# Minibinder design against a collagenase NC10/endostatin domain-containing protein

The target was a collagenase NC10/endostatin domain-containing protein from Gnathostomata.

Target sequence: MNHVSDLLCLPVSQLHLVALNSPLKGDMRGIRGADFQCYQQARAMGLTATYRAFLSSHLQDLATIVRKADRTNMPVVNLRGEVLFDSWMSIFSGNGGTFNPSTPIYSFDGRNVMTDSAWPEKVVWHGSSAVGIRLTTNYCEAWRTADMAVTGQAALLQTGRLLGQHTHSCSNHYIVLCIENTYVGNTHQRRT

Starting binder sequence: SVGNFDDDDLWLIEQFRKLSAGMSAAERRAFGRWFVRNFIKEDGGDDDDEDDAMVDAILKRLQ

Folding the sequences together gives this model.
Amino acid sequence: MNHVSDLLCLPVSQLHLVALNSPLKGDMRGIRGADFQCYQQARAMGLTATYRAFLSSHLQDLATIVRKADRTNMPVVNLRGEVLFDSWMSIFSGNGGTFNPSTPIYSFDGRNVMTDSAWPEKVVWHGSSAVGIRLTTNYCEAWRTADMAVTGQAALLQTGRLLGQHTHSCSNHYIVLCIENTYVGNTHQRRT
Amino acid sequence: SVGNFDDDDLWLIEQFRKLSAGMSAAERRAFGRWFVRNFIKEDGGDDDDEDDAMVDAILKRLQ
């Protein structure tokens, strides 16, 4: 069965959470650089959805990077459709973004980041409080520096908490995740 | 102002150049408008005149 036929047989909308193919230090060229890497790697795999980096930024809290309409009514899944969270907003309930750590998180090129040696540290960057609010003193200067004296907030995935609250040097190479953020209709129209 | 590109803008413009290699002029302009909206502008604004001016500045720089 081809991919199109599989999509037509799946009535439930879902948001994919996918890792970049390599770990990154805090110098990601800001949120725009991180978002572009999400786009480029998704496009390289033939994925047509738009992806945003799972990071707080100078202008936006992590909890708000998914369209408001998509925050409560569809599961967040890995690249193979296995459920990680009941909804986008369940990540930010204040329990640290709890999920079953036995459920894999895949990179765009299909590797399980939780077991693959390409990610020796099973730590994910986020720069956010447990409720998805930006930590402007703890996000690698808006993801623009890898200076070892500067820090970012990150989570150890093995704890089953995607928003774990651990401060790490921006010189570390950690996992960056990307979340599907589907634009509907004319993507160049202003949202006013 | 439009055409006043910092280092992060220049990096993104280089990615645009690579992605648009081989496109026709019309295709490149259409992709440029989408690219400006999605990656160059940080504030979510969608002023069509500003978008076109940014595309013009980018394309001029790549000549």

All structures here were modeled, so every effect on binding is a prediction rather than a measurement.

## The binder's contact helices and adjoining loop

The first candidate put proline in place of Leu12 in helix 1 and asparagine in place of Arg37 in helix 2. Per the model, the pair probably impaired recognition of the target severely. Leu12 had rested against target Arg32 and Phe36, while Arg37 only grazed target Thr187, and the variant had no reliable pose. Proline disrupts helices and was the likelier cause, though neither substitution was tested alone.

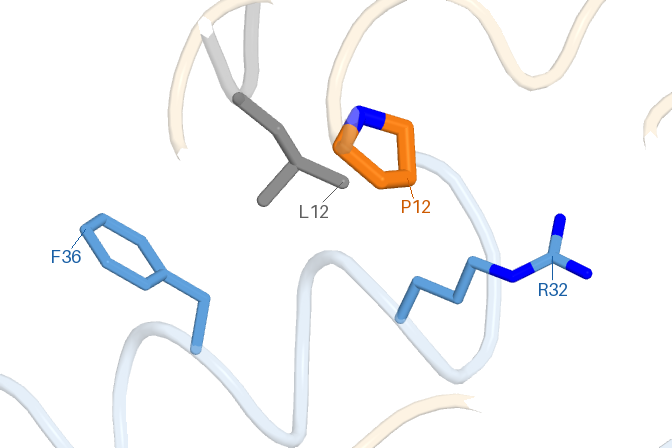
Proline in place of Leu12 near target Arg32 and Phe36, with the old side chain gray, the new one orange and target residues blue. Here and below, any dashes link polar atoms that lie close in one sampled model; a bond that most other predictions lack is treated as absent in the text.

Next came tryptophan in place of Glu42 and glutamate in place of Asp46, both in the loop. In the prediction, they rendered the binder less sticky toward the target. Glu42 had formed salt bridges with target Arg32 and Arg144, whereas tryptophan lay against target Arg52 and Gln60 in a shifted pose. Position 46 stayed peripheral, and the starting design remained the parent sequence.

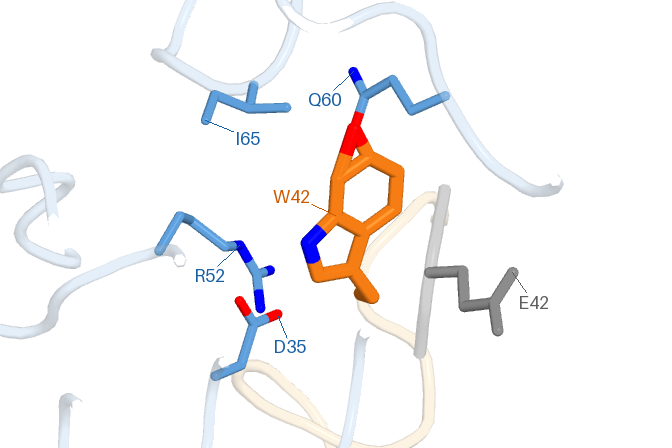
Tryptophan in place of Glu42 near target Arg52 and Gln60, with the old binder laid onto the new pose.

Arginine in place of Asn38, in helix 2, seemed favorable to predicted binding. Asparagine had hardly reached target Tyr183, while the longer arginine donated a hydrogen bond to the backbone of target Tyr51. That added anchor plausibly explained the gain, and Arg38 entered the parent sequence.

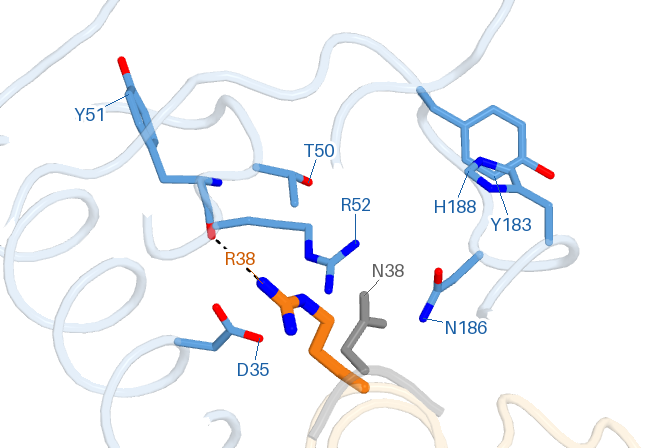
Arginine in place of Asn38 near target Asp35, Tyr51, Arg52 and Tyr183.

A candidate with serine in place of Leu12 and asparagine in place of Leu19 was set against the parent sequence, and its computed binding was far inferior. Both helix 1 leucines had covered target Phe36, and no dependable pose remained. Small polar side chains probably made poor partners for that aromatic ring.

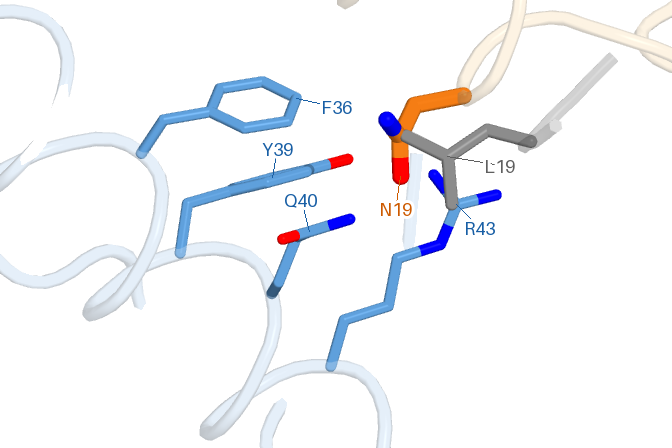
Asparagine in place of Leu19 near target Phe36, Tyr39 and Arg43.

## Around target Phe36, Tyr39 and Tyr51

Per the model, aspartate in place of Phe39 in helix 2 probably impaired recognition. The phenylalanine had nestled against target Asp35, Phe36 and Tyr39. With aspartate, the binder adopted a different pose in which that residue only brushed target Arg52, Gln60 and others. A negative charge likely fitted badly beside two aromatic rings and another carboxylate.

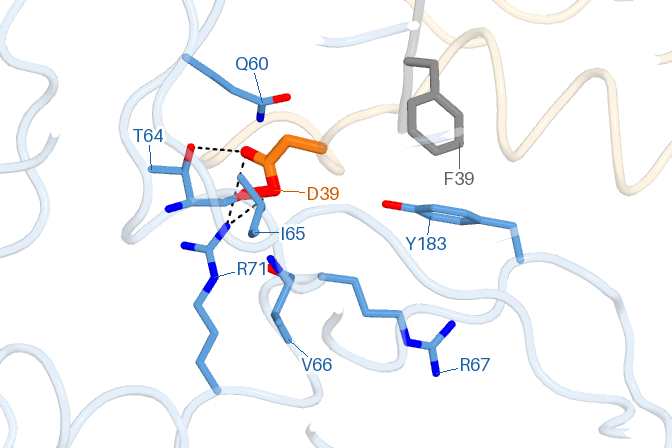
Aspartate in place of Phe39 near target Gln60, Ile65 and Arg67, with the old binder laid onto the new pose.

Histidine in place of Gln15 in helix 1, with asparagine in place of Arg38, left the modeled binder about as sticky as before. Histidine kept the contact with target Phe36, and binder Leu19 gained one with target Arg43, but Asn38 gave up the bond to target Tyr51. Gains and losses may have offset each other. The parent sequence kept Gln15 and Arg38.

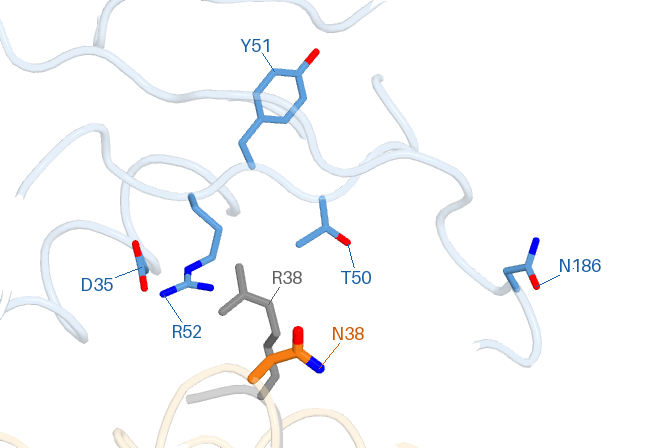
Asparagine in place of Arg38 near target Thr50 and Tyr51.

Isoleucine in place of Trp34 and leucine in place of Arg38, both in helix 2, appeared unfavorable to predicted binding. Position 34 moved from target Tyr39 to Tyr183, and Leu38 leaned on target Thr50 and Tyr183 without the hydrogen bond to Tyr51. In the shifted pose, binder Asp8 left target Arg29 and binder Glu42 lost its salt bridge to target Arg144. The new nonpolar contacts apparently did not repay those losses.

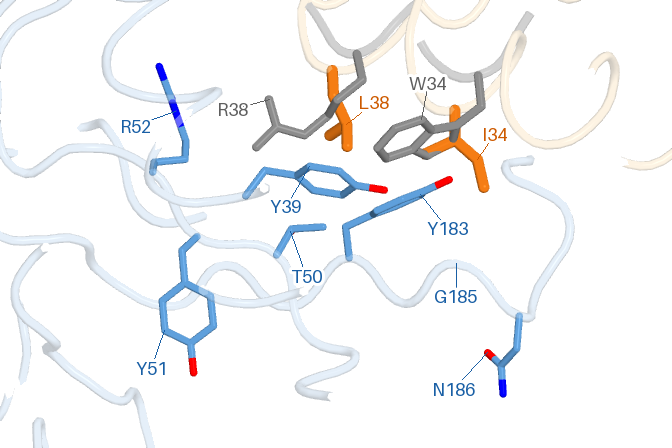
Leucine in place of Arg38 and isoleucine in place of Trp34 near target Tyr39, Thr50, Tyr51 and Tyr183.

The next candidate carried tyrosine in place of Leu12 and arginine in place of the loop's Asp43. Its computed binding was inferior to that of the parent sequence. Tyrosine kept leucine's partners and added hydrogen bonds to the backbone of target Arg32 and Gly33. The arginine, at a previously unengaged position, made contacts including a salt bridge to target Asp35, but sat near the like charge of target Arg52. The pose shifted, costing binder Glu42 both salt bridges and binder Asp8 its contact with target Arg29, which may have outweighed the additions.

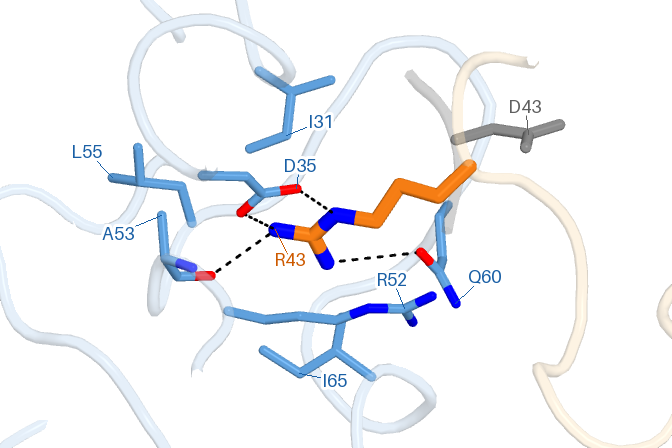
Arginine in place of Asp43 near target Asp35, Arg52 and Gln60, with the old binder laid onto the new pose.

## Target Arg29, Arg32 and the neighboring aromatic rings

Serine in place of Asp9 in helix 1 came with phenylalanine in place of Trp34. Per the model, they probably enhanced recognition. A hydrogen bond to target Arg32 replaced the salt bridge at position 9, and the smaller ring at 34 still met target Tyr39. These contacts did not clearly explain the gain. Both substitutions were carried forward.

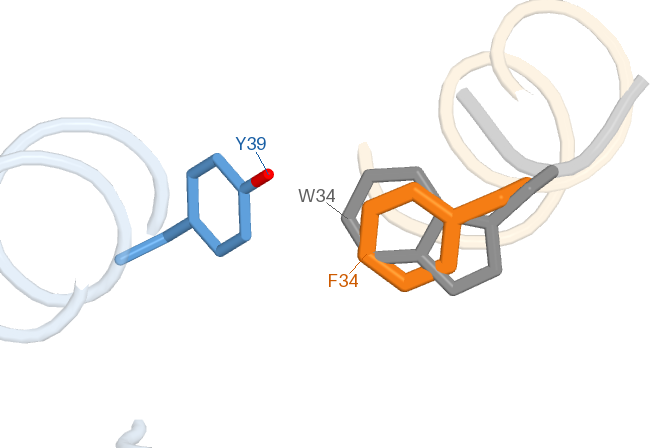
Phenylalanine in place of Trp34 beside target Tyr39.

Tyrosine in place of Ser9 and phenylalanine in place of Gln15 made the binder far less sticky in the prediction. Serine had bonded to target Arg32 and glutamine had touched target Phe36, but the variant could not be placed with confidence. The added bulk may have crowded this face of helix 1.

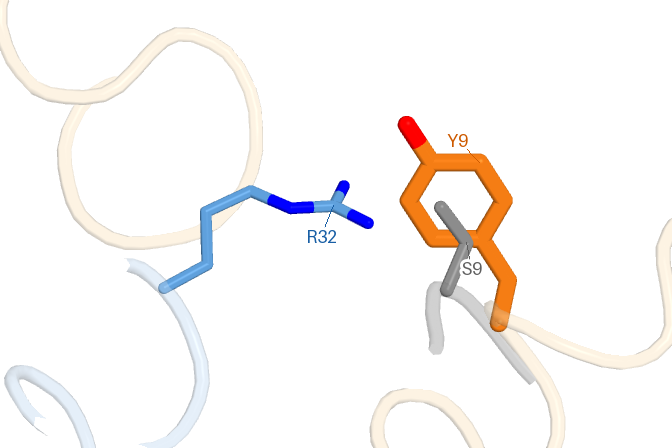
Tyrosine in place of Ser9 near target Arg32, with the variant laid onto the earlier design's pose.

Valine in place of Asp8 in helix 1, again with phenylalanine in place of Gln15, seemed strongly unfavorable to modeled binding. Asp8 had lain against target Arg29 and formed a salt bridge with target Arg144, which valine cannot do. No trustworthy pose emerged. Phe15 was common to this loss and the previous one, making it suspect, but it was never isolated.

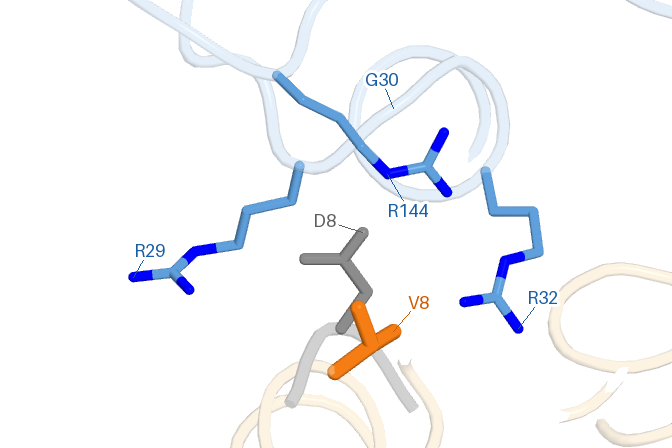
Valine in place of Asp8 near target Arg29 and Arg144, with the variant laid onto the earlier design's pose.

Compared with the parent sequence, a candidate with valine in place of Phe35 in helix 2 had far inferior predicted binding. The ring had pressed against target Phe36, and without it the model settled on no convincing pose. Valine was probably too short to fill that space, and it is also less suited to a helix.

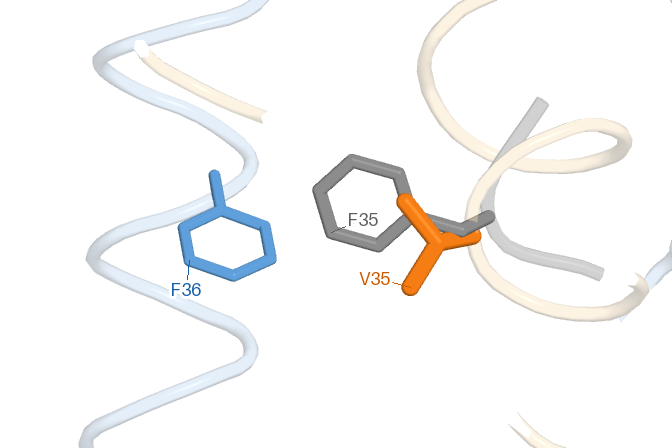
Valine in place of Phe35 beside target Phe36.

Per the model, serine in place of Gln15 with tyrosine in place of Phe39 probably impaired recognition greatly. Both original residues had contacted target Phe36, and the variant's pose was uncertain. Serine may have fallen short of the ring, or the tyrosine hydroxyl may have been hard to accommodate.

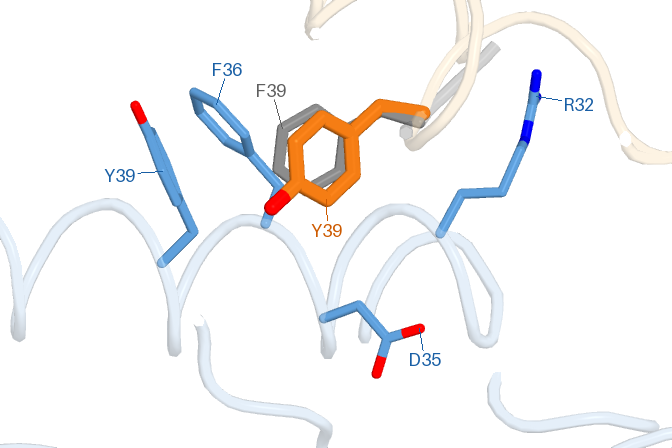
Tyrosine in place of binder Phe39 near target Asp35, Phe36 and Tyr39.

## The loop and the end of helix 2

Glutamate in place of Asp43 and threonine in place of Gly45 rendered the modeled binder stickier. Neither loop position had held a steady contact. Glu43 now reached target Leu59, perhaps through its extra methylene, while Thr45 stayed unengaged but could have altered the loop's shape. The gain came although binder Glu42 lost its salt bridges to target Arg32 and Arg144. Both substitutions joined the parent sequence.

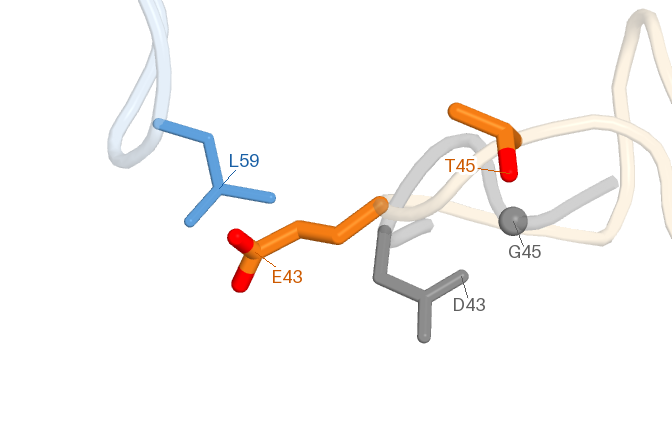
Glutamate in place of Asp43 and threonine in place of Gly45, with target Leu59.

Tryptophan in place of Phe39 appeared strongly unfavorable to predicted binding. It met the same target residues, Asp35, Phe36 and Tyr39, and binder Glu42 regained its salt bridge to target Arg32. The contacts therefore did not explain the loss, though the larger ring may have fitted poorly.

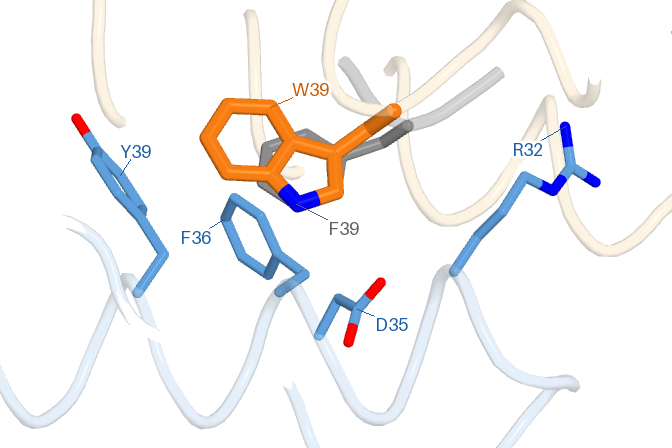
Tryptophan in place of binder Phe39 near target Arg32, Asp35, Phe36 and Tyr39.

## The interface as a whole

The best design combined Ser9, Phe34, Arg38, Glu43 and Thr45. It had a confidently modeled interface and was predicted to bind far better than the start.

Final binder sequence: SVGNFDDDSLWLIEQFRKLSAGMSAAERRAFGRFFVRRFIKEEGTDDDDEDDAMVDAILKRLQ

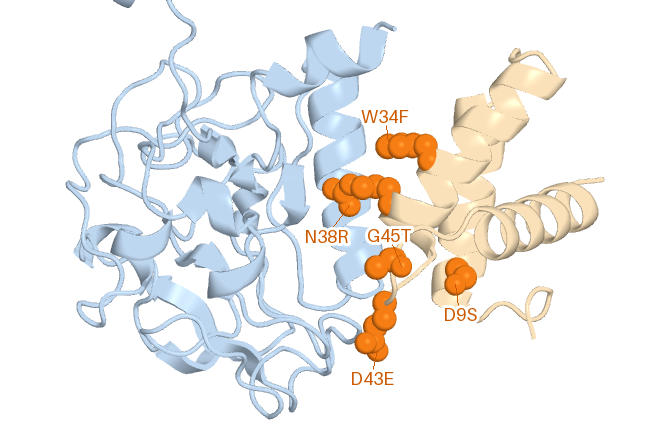
The final complex, with the target pale blue, the binder pale orange and side chains that differ from the start as orange spheres.

The predictions favored a largely nonpolar surface over target Phe36 and Tyr39, built from binder Trp11, leucines at 12 and 19, and phenylalanines at 34, 35 and 39. The clearest evidence was at 35, where valine alone hurt, and at 39, where aspartate and tryptophan each did. Position 15 suited glutamine and possibly histidine.

Around that core, the favored design paired binder Asp8 with target Arg144, and binder Asp6 and Ser9 with target Arg32, while binder Glu43 reached target Leu59. Position 38 appeared to suit a long, positive hydrogen-bond donor: in the final model, arginine engaged both the backbone of target Tyr51 and the charge of target Asp35, despite target Arg52 nearby.

On the weaker evidence of paired substitutions, the predictions argued against proline or polar residues at the core leucines, large rings at 9 and 15, valine at 8, aliphatic residues at 34 and 38, and tryptophan at 42. Every candidate that gained contacts while shifting the pose was predicted to bind less well.